Designing a minibinder against a fern ABM domain protein

The target is an ABM domain-containing protein from the fern family Pteridaceae, possibly just one domain of it. Its binding site combines a largely hydrophobic stretch of helix and loop with a neighboring strand and several acidic side chains.

Target sequence: MQEACKHAFQELEAAPIVYSAPLTAPLFLCFNWNEVFEKYGFTDQTSSFHVVAFRSVRKRDTDENALTRINNVALEEARKSGGLVRYWAGRPNAQRQCLEASVWESRAAAERAARRPAYAEAMKEAATLYESYTLERYSITATVDHLPAFKLIDTTSRYI

Starting binder, 63 residues with three helices: MTEKEILLKKIIFYMKMITKYGGKAEEPKEEFLEVLKEESVEDLKKYEKQLYKQYKIVMRKNS

Computed backbone of the complex, before any changes:
């Protein structure tokens, strides 16, 4: 993965809608994707990314410190695995709804990270702290105009 | 119509067209559309610009 891509995606900024509608806002509205793609000139010949959106509702009595610790373990494992371009996590809103997003060089890189034992254990433990969650996977490709074209690949939901 | 109402109408139209012509993207959820009504005009302008660019990409592929 090129350092230029990591630098570019560090400029990804969340739109206010991620706090108003973290469960339902379309991913392409959640961040300033167009500005980043335009500024860094990503092309359809050289740029394709995999994005995982995690949308959740925390239980009323969730231990926030425990969840933070668990998620930090998973993030560190993801960083060790390689291919993670950007991670962003919003704080939960007043309805305990939250959006988190990770940008990966490829789906394979995201899947490798998910198979790491400490990552998998962290995710299993974290699942007990949510009332519900949805995992969405997207492919994002650059167009000739340096704009992102989004394709939803799959969705996995769990309700407790 | 007010400026806000015009923006909302454009946003909803673009989202429906992107969904209809852009593959298997889901229709906008009613819950999300209700949240949009409470967003500021300043934020709605940003969403409209971003959606318009996506709308143009989708319609170009279908023209």

All structures and binding outcomes here come from computation, not measurement. Each mutant is built on and compared with the template, the best design so far. Target residues are labelled as such; all others belong to the binder.

Problem: F32 in helix 2 nestles among target I17, A21, T24, A25, P26 and L29, while Q54 in helix 3 hydrogen-bonds to the backbone of target P148. What does F32->N + Q54->H do?

Solution: It brings a large predicted loss of binding, with no reliable placement of the binder. Small, polar asparagine probably suits this hydrophobic patch poorly, though H54 may contribute.

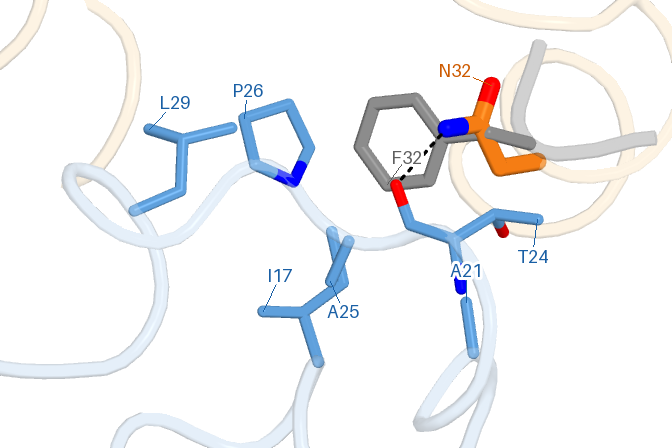
F32->N beside target I17, A21, P26 and L29, with the old side chain gray, the new one orange and target residues blue. Throughout, dashed lines are the polar contacts of just the one model drawn; the discussion ignores those that don't recur across predictions.

Problem: E31 in helix 2 grazes target T24 and Q97. Y47 in helix 3 rests against target I17 and hydrogen-bonds to its backbone. How does E31->D + Y47->R fare?

Solution: The pair is predicted to diminish binding greatly, and the bound arrangement is uncertain. Trading an aromatic ring for a charge beside isoleucine seems the likelier cause.

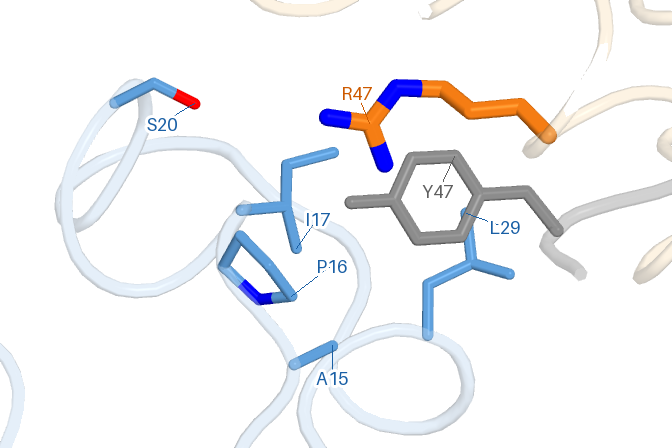
Y47->R with target A15, P16, I17, S20 and L29.

Problem: F32 occupies the hydrophobic patch, and D43 in helix 3 touches target P16. What follows from F32->H + D43->V?

Solution: A large predicted loss follows, without a dependable structure. Histidine keeps a ring but may be too polar here; the valine's share is unknown.

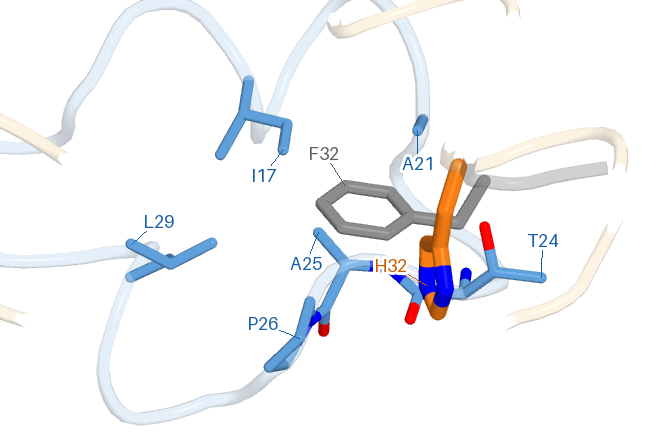
F32->H among target I17, A21, P26 and L29.

Problem: Loop residue K29 touches target T24, and V35 in helix 2 meets target S20 and A21. Does K29->Q + V35->I matter?

Solution: Predicted binding is essentially unchanged, so the template stays. Both new residues keep the same partners, suggesting some tolerance at these positions.

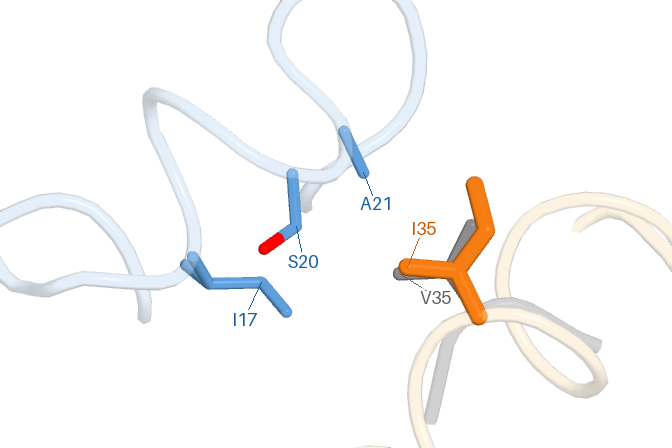
V35->I near target I17, S20 and A21.

Problem: L36 in helix 2 brushes target I17. K53 in helix 3 forms a salt bridge with target E38 and leans on target L147. What about L36->N + K53->A?

Solution: This mutant is expected to reduce affinity, and its placement is unresolved. Losing either the charge pair or the hydrophobic leucine could be responsible.

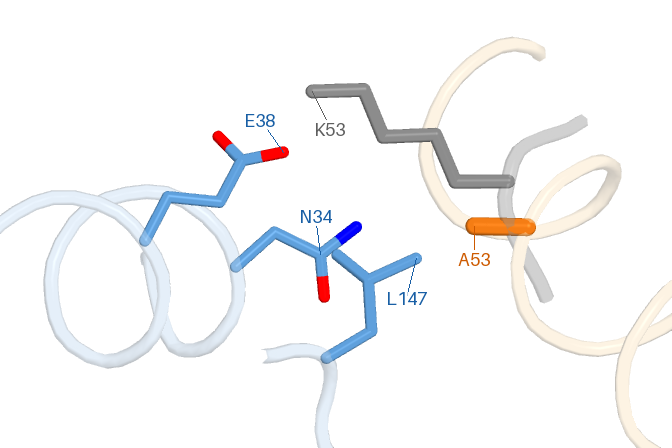
K53->A with target N34, E38 and L147.

Problem: Near the patch holding F32, loop residue E39 touches target I17 and hydrogen-bonds to target S20. How does F32->W + E39->Q compare?

Solution: The result is a predicted loss, with no trustworthy pose. Tryptophan may be too bulky, or neutral glutamine a poorer partner for the serine.

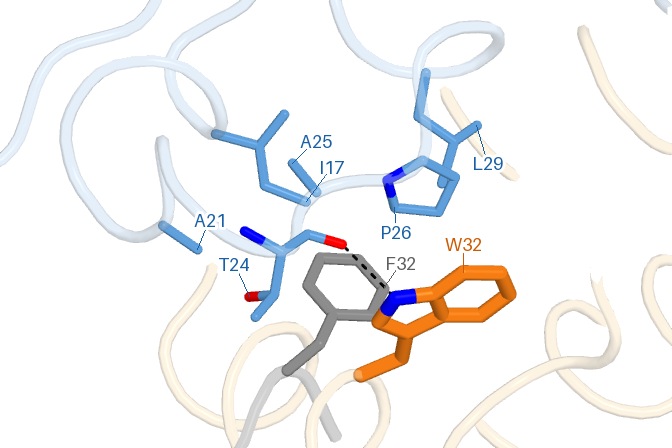
F32->W with target I17, A21, P26 and L29.

Problem: I57 in helix 3 lies against target T143 and L147. What if it changes alongside the patch residue, in F32->W + I57->L?

Solution: This is predicted to diminish binding. W32 keeps most of the patch but loses target A21, L57 exchanges target L147 for target A149, and M15 reaches target F28. Both tryptophan mutants suggest an imperfect fit, though neither isolates it.

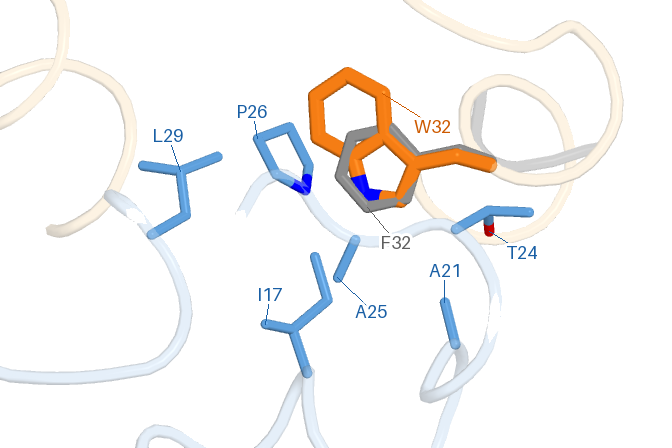
F32->W amid target A21, T24, A25 and P26.

Problem: F32 covers the hydrophobic patch, while R60 in helix 3 makes a salt bridge with target D145. What comes of F32->S + R60->E?

Solution: The predicted loss is large, and no pose is reliable. Serine probably leaves the patch unfilled, while glutamate may repel the aspartate.

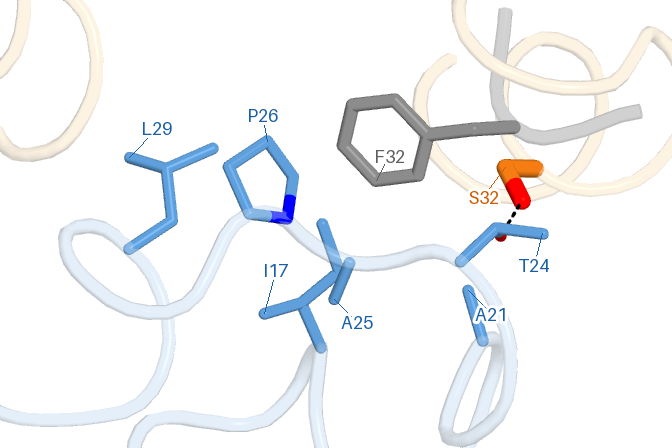
F32->S facing target I17, A21, P26 and L29.

Problem: Neither K46 nor K61, both in helix 3, holds a steady target contact. What does K46->A + K61->A do?

Solution: It is predicted to boost binding and becomes the template. A46 grazes target P16, and A61 meets target D145 and L147. The binder shifts: in helix 1, M15 moves from target P26 to target L29, while I18 and T19 reach target F28. F32 releases target L29, and Y47 loses its hydrogen bond to target I17. Short, helix-favoring alanines may permit a closer approach, though their separate roles are unknown.

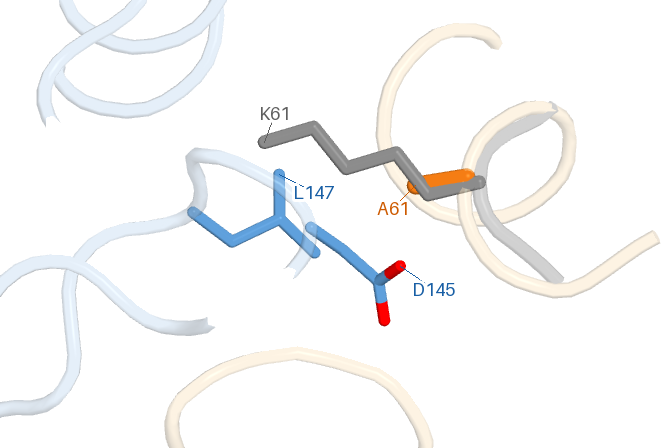
K61->A beside target D145 and L147, with the old binder laid onto the new pose.

Problem: Y47 now lies across target A15, P16 and I17. How does Y47->A fare?

Solution: It is expected to reduce affinity. A47 makes no lasting contact, T19 leaves target F28, and Q54 loses a hydrogen bond to the backbone of target E35. The ring apparently both fills space and steadies the wider interface.

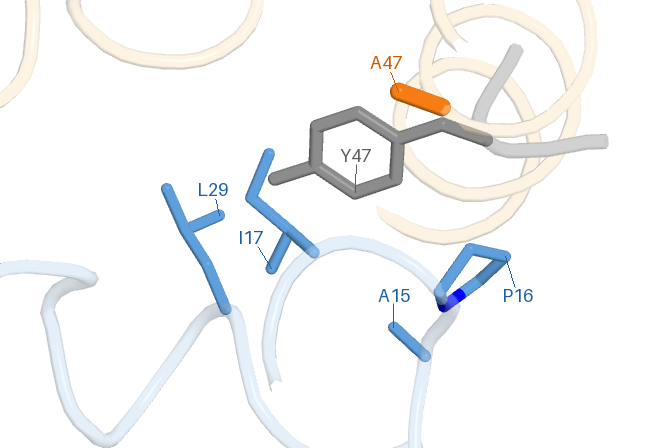
Y47->A near target A15, P16, I17 and L29.

Problem: E31 rests on target T24. Q54 touches target N32 and E35 and hydrogen-bonds to the backbone of target N34 and E35. What about E31->G + Q54->D?

Solution: Predicted binding holds about level, and the template stays. G31 only skims target T24, as D54 does target N34. K29 gains contact with target T24 and the like-charged target R55, while T19 and Y47 shed some packing. These contacts do not readily explain the unchanged result.

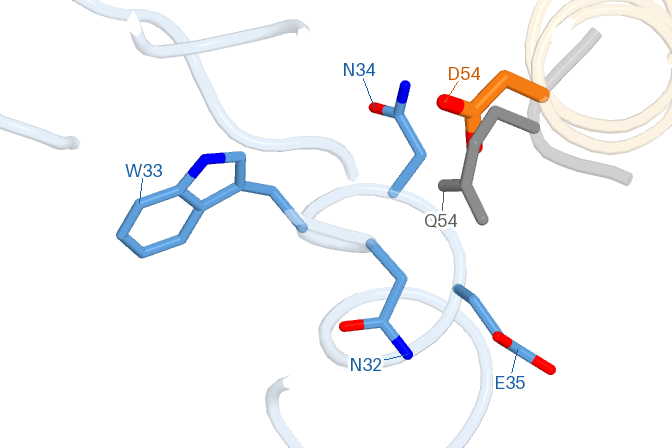
Q54->D alongside target N32, W33, N34 and E35.

Problem: Loop residue A25 touches target F28. What happens with A25->E?

Solution: A predicted gain makes this the template. E25 reaches both target F28 and F150, probably because its longer side chain offers the rings more surface. D43 meets target P16, Q50 meets target N32, and one Q54 hydrogen bond moves from the backbone of target E35 to that of target W33.

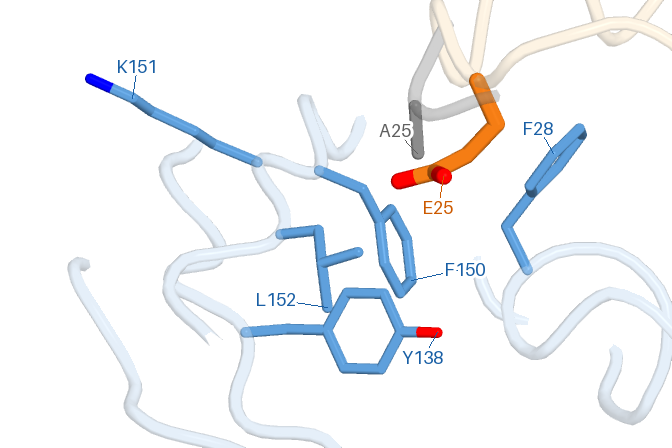
A25->E with target F28, F150 and K151.

Problem: M15 touches target L29. Q54 sits against target N32, N34 and E35, hydrogen-bonding to target W33 and N34. How does M15->W + Q54->L compare?

Solution: It is expected to reduce affinity sharply. The binder shifts, with W15 on target P26 and L29, and L54 touching only target N34. New contacts form elsewhere, but Y47 loses target A15 and its hydrogen bond to the backbone of target L29. Leucine's side chain cannot hydrogen-bond, yet the D54 mutant tolerates losing such bonds, so tryptophan's bulk or a greasy residue in polar surroundings may matter more.

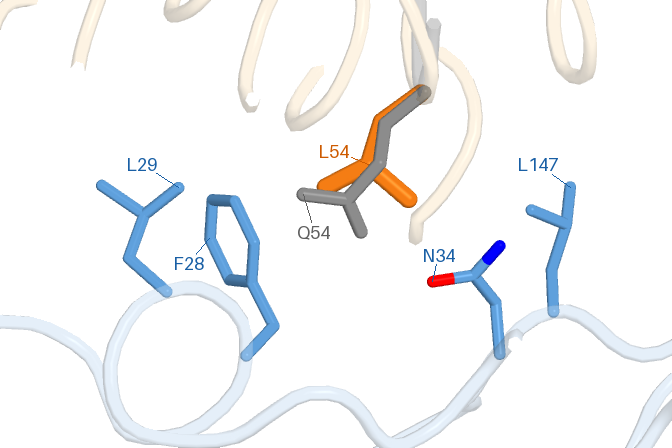
Q54->L with target F28, L29, N34 and L147, the old binder overlaid on the new pose.

Problem: E30 in helix 2 has no steady target partner. Q50 in helix 3 touches target A15 and N32 and hydrogen-bonds to the backbone of target E13. What does E30->Q + Q50->F bring?

Solution: The pair is expected to enhance affinity and is carried forward. F50 gives up the hydrogen bond but spreads over target A15, P16, F31 and N32. I18 gains target L29, and L36 and E39 gain target I17, while D43 and Y47 leave target P16. Since Q30 still lacks a partner, the ring's broader packing is the likelier reason.

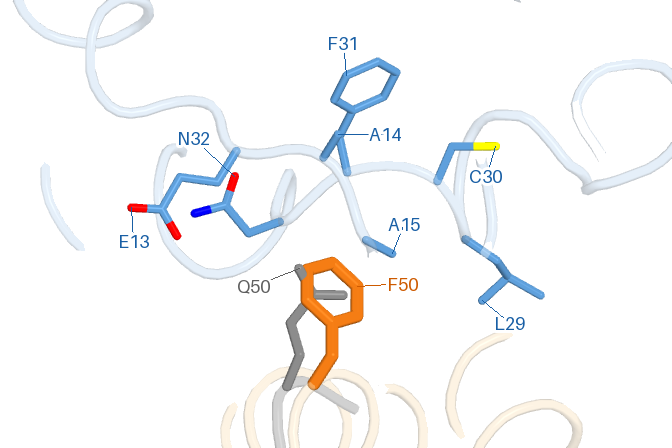
Q50->F among target E13, A15, F31 and N32.

Problem: Loop residue K24 makes no lasting target contact. Does K24->Q matter?

Solution: It yields a predicted gain and joins the template. Q24 lies against target F28 and F150 and hydrogen-bonds to the backbone of target P148 and F150. V58 picks up target L147, while V35 leaves target S20. An amide both donates and accepts hydrogen bonds, which probably suits this strand's backbone.

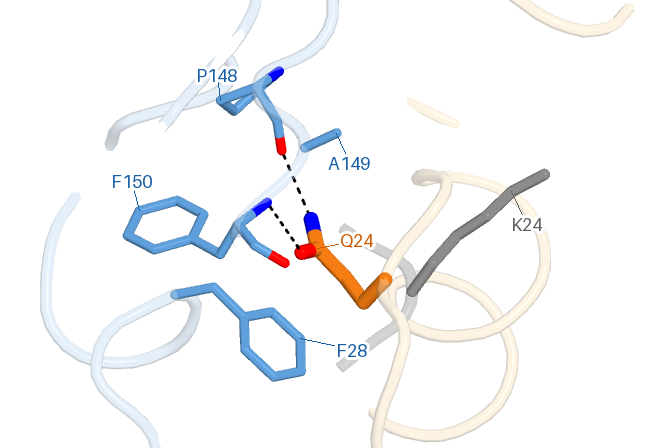
K24->Q beside target F28, P148, A149 and F150.

Problem: Q54 now touches target N32 and E35, hydrogen-bonding to the latter and to the backbone of target N34. What follows from Q54->E?

Solution: Predicted affinity scarcely moves, and the template stays. E54 hydrogen-bonds to target N34 and the backbone of target N34 and E35, but repulsion from target E35 may offset any benefit.

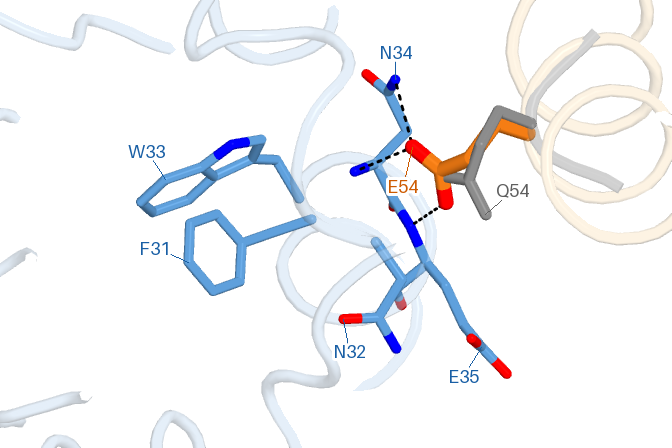
Q54->E near target N32, W33, N34 and E35.

The best design carries K24->Q + A25->E + E30->Q + K46->A + Q50->F + K61->A, a large predicted gain over the start, with a confidently modelled interface.

Final sequence: MTEKEILLKKIIFYMKMITKYGGQEEEPKQEFLEVLKEESVEDLKAYEKFLYKQYKIVMRANS

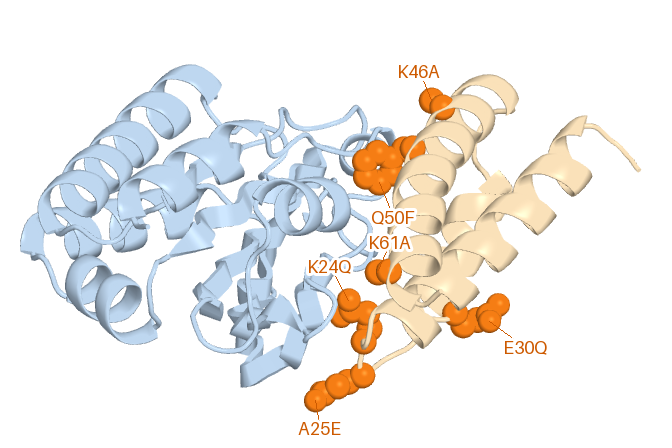
The final complex, with the target pale blue, the binder pale orange and the changed side chains as orange spheres.

What does this target want from a binder? The predictions favor aromatic side chains along its hydrophobic stretch: F32 on target I17, A21 and T24 through P26, Y47 on target A15 and I17, and F50 on target A15, P16, F31 and N32. M15, I18 and T19 together cover target F28 and L29. In the binder's loop, they favor an amide at 24 for the target strand's backbone and glutamate over alanine at 25, which finally rests on target K151. Alanines at 46 and 61 are favored as a pair, and R60 ends in a salt bridge with target E38. Position 54 accepts glutamine, glutamate or aspartate.

The predictions argue against removing the ring at 47. On evidence from paired substitutions only, they also discourage polar residues or tryptophan at 32, and tryptophan at 15 combined with leucine at 54.